# Designing a minibinder for arginyl-tRNA synthetase

The target is arginyl-tRNA synthetase from Flavobacteriia, possibly a single domain of it.

Target sequence: MIINTTYTDKEAARLIDTHLGESFSLMQRIKLKGIGSKRMIINDVSPKLKQYLNTVDDLSYGSIELRPKGILIHIHKKLTSFSWIVPYHKLHIYTSAYFSIHAEGNFIQFKKNKLYKENKAFIEKMKTQKNSVLNITDYYEG

Starting binder: QKLSKKRYRELYQVAQYYYNENPDRSSDDLGEEFLAALFRAGFPPDEAQDLKQYFLIILKKIRAQ

Predicted starting complex, target first:
């Protein structure tokens, strides 16, 4: 599910909260040492996501925000912002030539350049959050 | 700038936590520690300073006996 988040209204906020949980509290953000990545350059996306990229002549940027039950992937198209809602149980991370995120048959690839390298601590934090949430869910249900 | 009711409650919770963990430390020391934590969490400098000022006011209320 991808929504326009240029001007986050009450409906967009409700959709995000419903799927990913409410925003982290001030104390949680301090303990996590931040919940947002720095921007990264998008190399490519799956066909359904192409509409959210800038034209071929312009770089496209994205960033990741943590939520209790998943992530928001923000795609910046000039002055417009789009957000891809990805619950942790649908989140698949692949790191090879690109840093890639897959969910529900779609993907986004980020270039592994200087901007990506600035996010190494955030990426490890995201993986830790995913594993912690999924393990807690399995524990209580199992 | 006026602090929202939600943000005030969050700051009170944070100030209470810092006080409970280190009740004998000065408010100025706790304020600087809180400010450093805000910078590590990516808060803009102006917002972090504003939050620290409210944190110090709340700490003073918590310590007042």
């Amino acid at each position: 599910m991808i929504i326009n988040t240029t001007y986050t209204d009450k409906e967009a906020a409700r959709l995000i909260d419903t799927h990913l949980g409410e925003s982290f509290s001030l104390m949680q953000r301090i303990k996590l040492k931040g919940i947002g990545s720095k921007r990264m350059i998008i190399n490519d996306v799956s066909p359904k996501l192409k509409q959210y990229l800038n034209t071929v002549d312009d770089l496209s940027y994205g960033s990741i925000e943590l939520r209790p039950k998943g992530i928001l992937i923000h795609i910046h198209k000039k002055l417009t912002s789009f957000s891809w809602i990805v619950p942790y149980h649908k989140l698949h991370i692949y790191t090879s030539a690109y840093f890639s995120i897959h969910a529900e048959g779609n993907f986004i690839q980020f270039k592994k350049n200087k901007l990506y390298k600035e996010n190494k601590a955030f990426i490890e934090k995201m993986k830790t959050q995913k594993n912690s949430v999924l393990n807690i869910t399995d524990y209580y249900e199992g | 700038q006026k602090l929202s009711k939600k943000r005030y409650r969050e700051l009170y919770q944070v100030a209470q936590y810092y006080y409970n963990e280190n009740p004998d430390r000065s408010s100025d020391d706790l304020g600087e520690e809180f400010l450093a934590a805000l910078f590590r969490a990516g808060f803009p400098p102006d917002e972090a300073q504003d939050l620290k000022q409210y944190f110090l006011i709340i700490l003073k209320k918590i310590r007042a006996q």

All structures here are computed, and every change in binding reflects how a structure prediction model scores the interface, not a measurement.

## K2P, F34L and R40I

Problem: What do K2P in the binder's opening loop and F34L and R40I in helix 2 do?

Solution: The candidate is more likely to bind, by the model, and becomes the running best. R40 only grazes the target's K33 and G34, whereas I40 rests against K33, plausibly suiting the lysine's hydrocarbon stem without opposing its charge. L34 touches the target's I30 less than F34 does, and position 2 makes no lasting contact. All three replacements carry forward, with none individually credited.

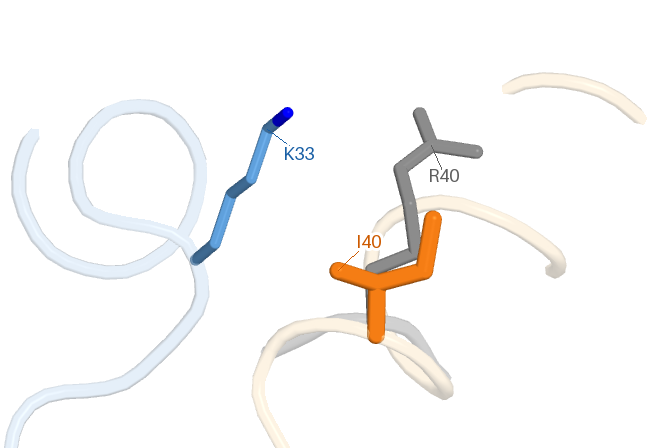
R40I beside target K33, with the old side chain gray, the new one orange and target residues blue. The close-ups each come from a single predicted structure, whose polar contacts are dashed; some don't hold up in repeat predictions, and the text doesn't count them.

## E10Q, Y17E and I40R

Problem: How do E10Q and Y17E in helix 1 fare with I40R?

Solution: This set is far inferior by the score. Q10 keeps contact with the target's S25 and L26 and adds a hydrogen bond to the L26 backbone. However, E17 puts a charge against the target's nonpolar M27, and R40 loosens the contact with K33. Either could be costly.

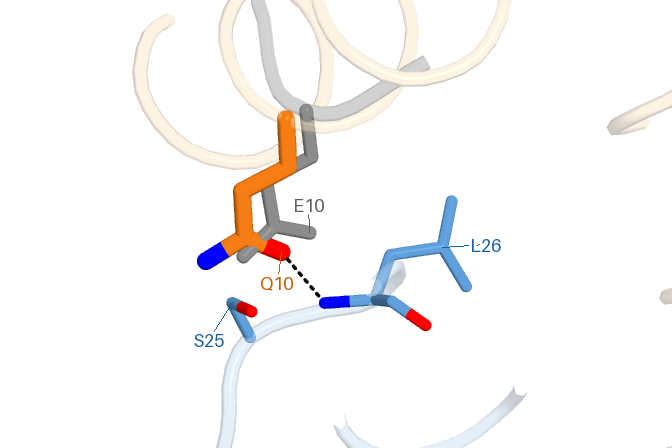
E10Q with target S25 and L26.

## V14I and F43L

Problem: What follows from V14I in helix 1 and F43L in the loop after helix 2?

Solution: The pair is predicted to destabilize the complex greatly. Position 14 loses the target's I30, position 43 loses R29, and the binder's E10 and L11 come away from L26. Both replacements are hydrophobic, so shape probably matters here too.

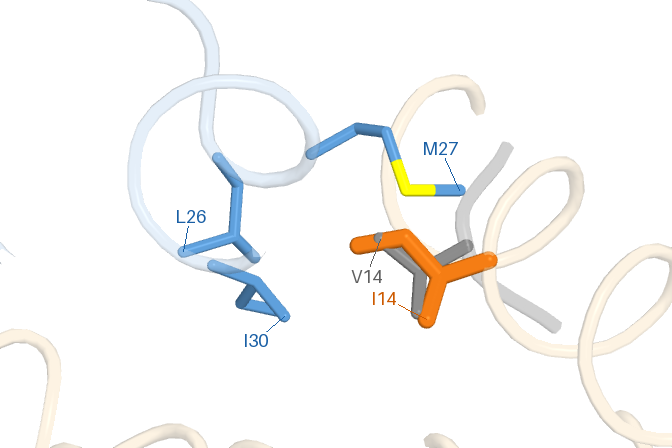
V14I with target L26, M27 and I30.

## Y17I, I40D and A41E

Problem: What happens when Y17I joins two acidic replacements in helix 2, I40D and A41E?

Solution: Binding becomes far less likely, by the model, which cannot place the binder with confidence. In the running best, Y17 meets the target's M27, I40 meets K33, and A41 skims R29, I30, K33 and G34. Acids might seem suited to these basic neighbors, but lost packing or crowding may outweigh any attraction.

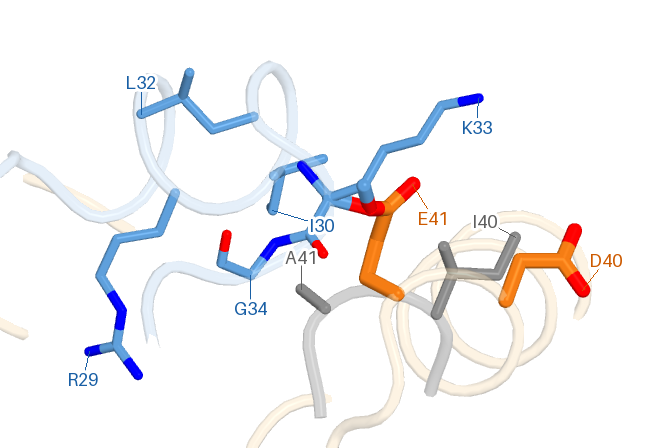
A41E and I40D with target R29, I30, L32, K33 and G34.

## L38N and I40V

Problem: How does helix 2 respond to L38N and I40V?

Solution: By the score, the candidate is much inferior, and its pose is uncertain. The binder's L38 normally lies against the target's I30, and I40 against K33. A polar asparagine and a shorter valine probably supply less nonpolar surface.

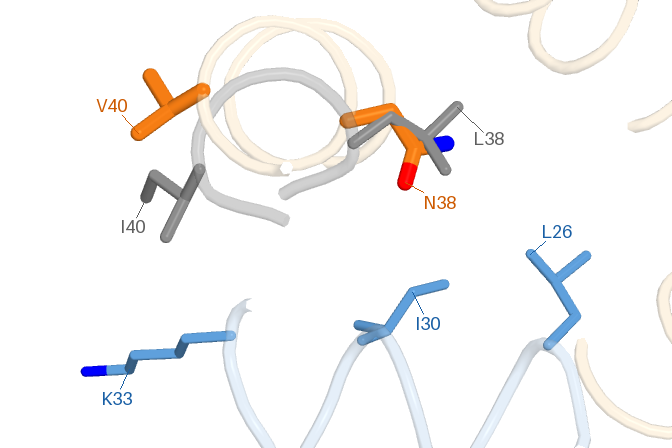
I40V and L38N overlaid on the earlier pose, with target L26, I30 and K33.

## I40K, A41Q and F43Y

Problem: What do I40K, A41Q and F43Y do around the end of helix 2?

Solution: Together they are predicted to destabilize the complex severely, leaving no reliable pose. Lysine could repel the target's K33, glutamine needs more room than alanine, and tyrosine adds a hydroxyl to the ring that meets the target's L26 and R29. Their effects cannot be separated.

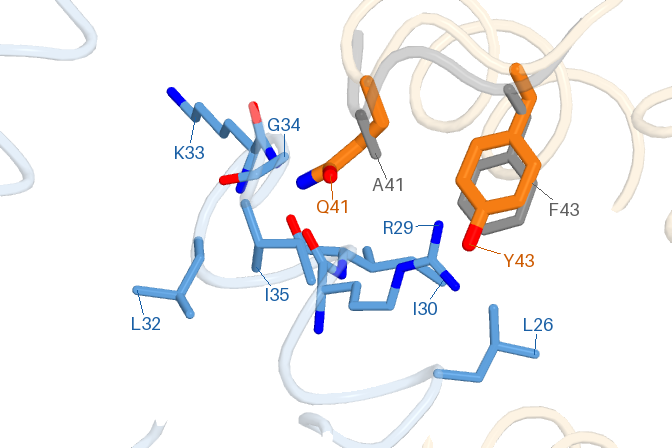
A41Q and F43Y overlaid on the earlier pose, with target L26, R29, I30, K33 and G34.

## V14A and Y18F

Problem: How do V14A and Y18F change helix 1?

Solution: The model finds this binder less likely to bind. V14 reaches the target's L26, M27 and I30, but alanine reaches only M27. Position 18 trades a faint touch on I30 for packing against M27, apparently too little to compensate.

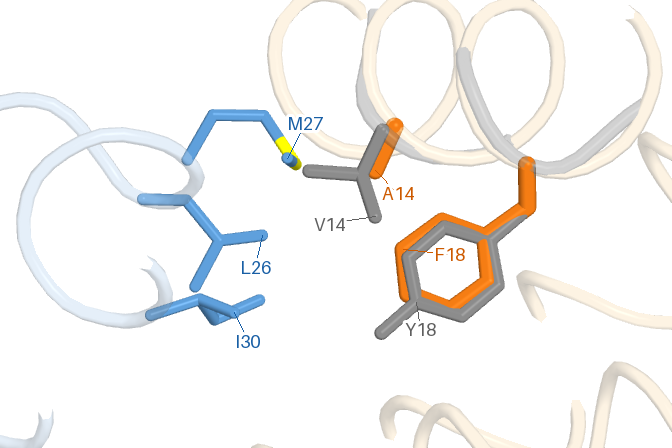
V14A and Y18F with target L26, M27 and I30.

## E10H, V14F and L34E

Problem: What results from combining E10H and V14F in helix 1 with L34E in helix 2?

Solution: The combination is far inferior by the score, with no dependable placement. Phenylalanine may overfill valine's place among the target's L26, M27 and I30. Histidine also alters the side chain next to the target's S25, and glutamate brings charge near I30.

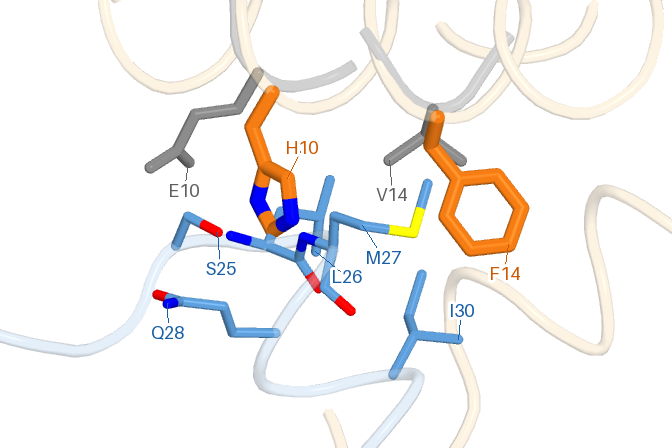
V14F and E10H overlaid on the earlier pose, with target S25, L26, M27 and I30.

## E10Q, P44S and I58L

Problem: How does E10Q fare with P44S in a loop and I58L in helix 3?

Solution: Predicted stability is about the same, and the running best stays. Q10 keeps the target's S25 and exchanges packing on L26 for a hydrogen bond to its backbone. Positions 44 and 58 make no persistent target contact. This suggests that Y17E, I40R or both caused the earlier loss with E10Q.

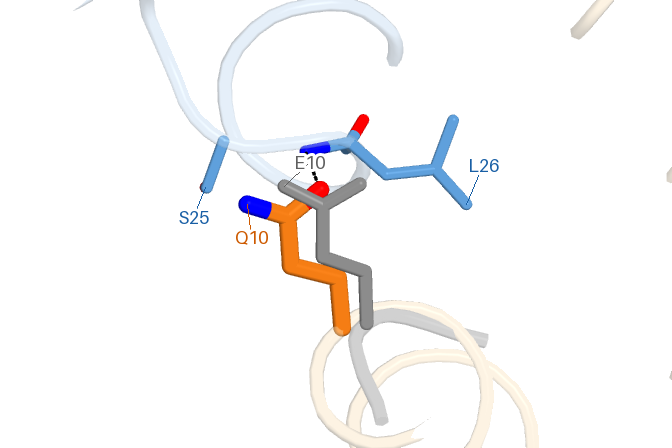
E10Q with target S25 and L26.

## R7Y, A37D and L38M

Problem: What comes of R7Y in helix 1 with A37D and L38M in helix 2?

Solution: The candidate is inferior by the score. Y7 removes a positive charge near the target's R29 and leans on L26, while the binder's E10 gains a hydrogen bond to the L26 backbone and Y17 reaches K31. M38 still meets the target's I30. These contacts do not explain the decline, though D37 may be unwelcome at the edge of nonpolar I30.

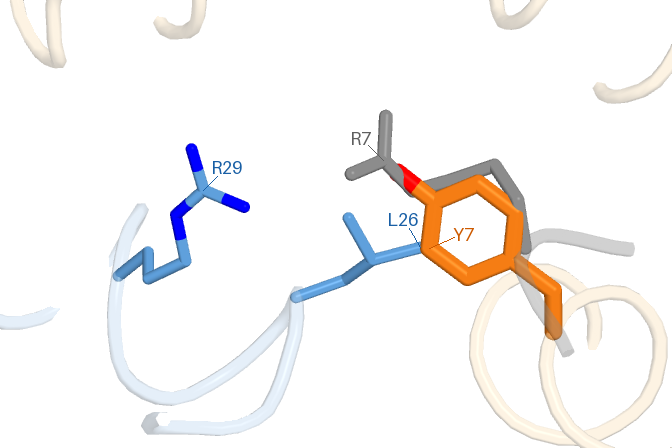
R7Y with target L26 and R29.

## R7M and D50N

Problem: What is the effect of R7M with D50N in helix 3?

Solution: These replacements are predicted to stabilize the complex, and both enter the running best. Neutral M7 brushes the target's L26 and plausibly relieves repulsion from R29. The binder's E10 swaps packing on L26 for a hydrogen bond to its backbone. The R7Y candidate also loses the charge and gains that bond, so these changes do not guarantee improvement. Position 50 has no stable target contact but may still contribute.

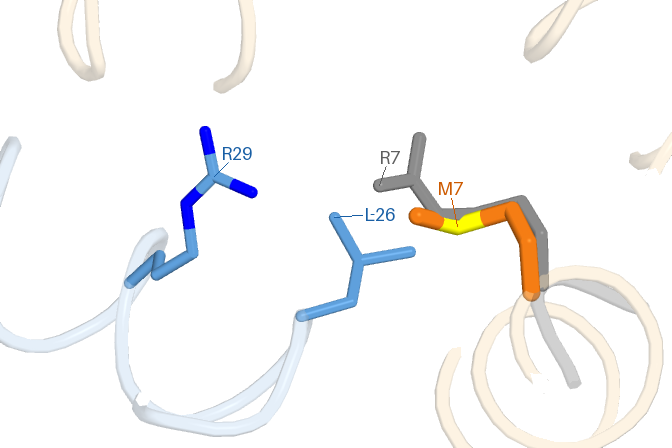
R7M with target L26 and R29.

## E10R, I40W and F43W

Problem: How does the binder respond to three larger residues, E10R, I40W and F43W?

Solution: It is much less likely to bind, by the model, and has no convincing pose. Arginine reverses the charge beside the target's S25 and L26, while the tryptophans may be too bulky against K33, L26 and R29.

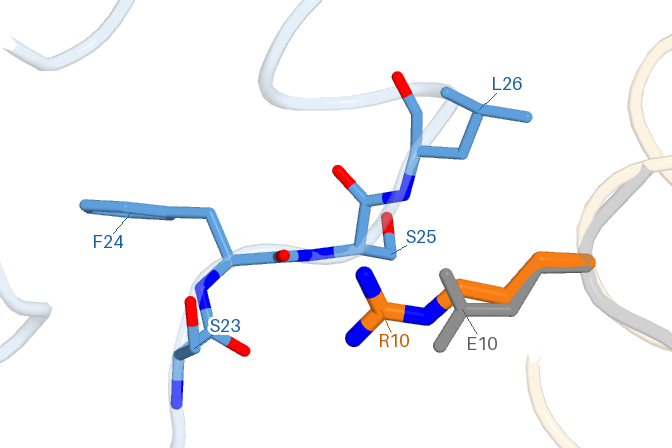
E10R overlaid on the earlier pose, with target S23, F24, S25 and L26.

## Q1S and S27N

Problem: What do Q1S at the binder's tip and S27N in helix 2 do?

Solution: By the score, the candidate is about level with the running best, which stays. Neither position holds a contact with the target before or after, consistent with the small effect.

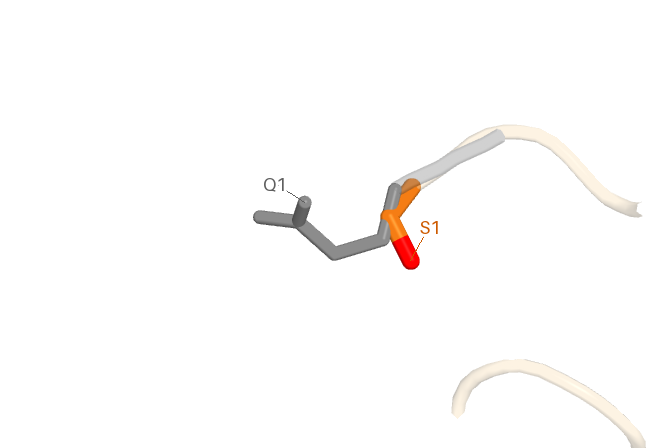
Q1S, with no target residue near enough to draw.

## E10K, Y18F and L34V

Problem: What happens with E10K, Y18F and L34V together?

Solution: A large destabilization is predicted, and the binder's placement is uncertain. Lysine cannot accept the hydrogen bond that E10 likely takes from the target's L26 backbone. The other two replacements alter light contacts with the target's I30 and may share responsibility.

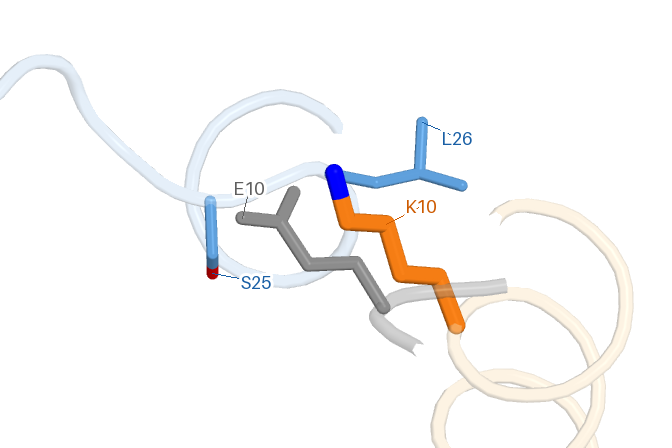
E10K with target S25 and L26.

## E10Q and N20D

Problem: How does E10Q behave alongside N20D, also in helix 1?

Solution: The model rates binding about equally likely, and neither replacement is kept. Q10 preserves both the contact with the target's S25 and the bond to the L26 backbone, suggesting that negative charge is dispensable here. Position 20 makes no lasting target contact.

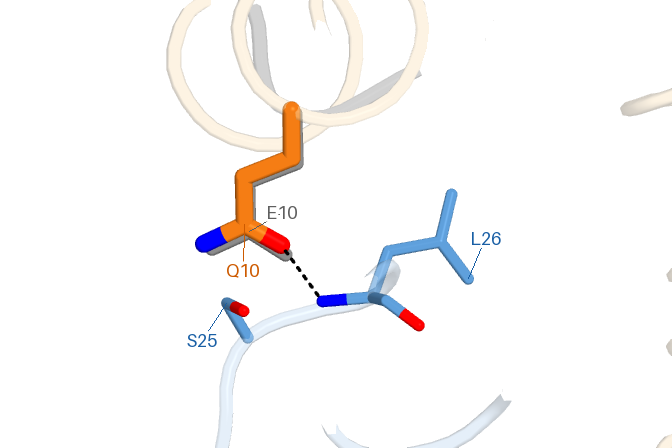
E10Q with target S25 and L26.

## Q13D and I57K

Problem: What follows from Q13D in helix 1 and I57K in helix 3?

Solution: Predicted stability hardly moves, so the running best remains. Position 13 only grazes the target's M27 with either side chain, and position 57 stays out of steady contact.

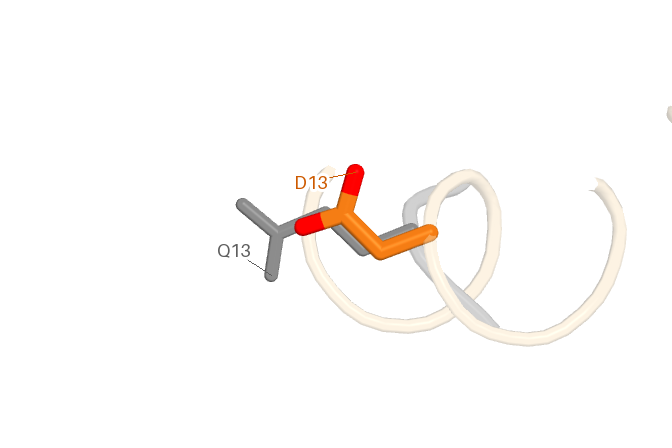
Q13D, with no target residue near enough to draw.

## What this target wants

The overall best carries K2P, R7M, F34L, R40I and D50N. By the model, it is far more likely to bind than the starting design, and its interface is confidently predicted.

Final binder: QPLSKKMYRELYQVAQYYYNENPDRSSDDLGEELLAALFIAGFPPDEAQNLKQYFLIILKKIRAQ

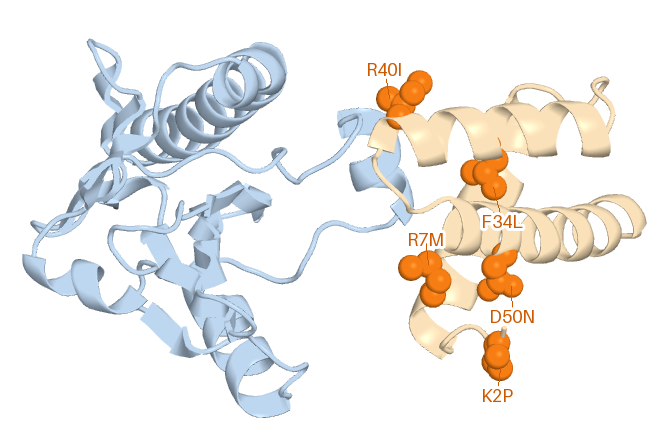
The final complex, with the target pale blue, the binder pale orange and side chains that differ from the start as orange spheres.

The predictions favor closely fitted nonpolar side chains around the target's helical L26, M27 and I30. The binder's V14 touches all three, L11 meets L26, Y17 meets M27, and L38 meets I30. F43 spans the target's L26 and R29, while I40 rests against K33. At the polar edge, glutamate or glutamine at binder position 10 suits the target's S25 and the L26 backbone. Near the target's R29, the best design has neutral methionine at position 7 and small alanine at 41.

Because replacements come in groups, the cautions are inferences. The predictions disfavor candidates that resize V14 or F43, put charge or polarity in place of Y17, L38 or I40, enlarge A41, or place a basic residue at position 10.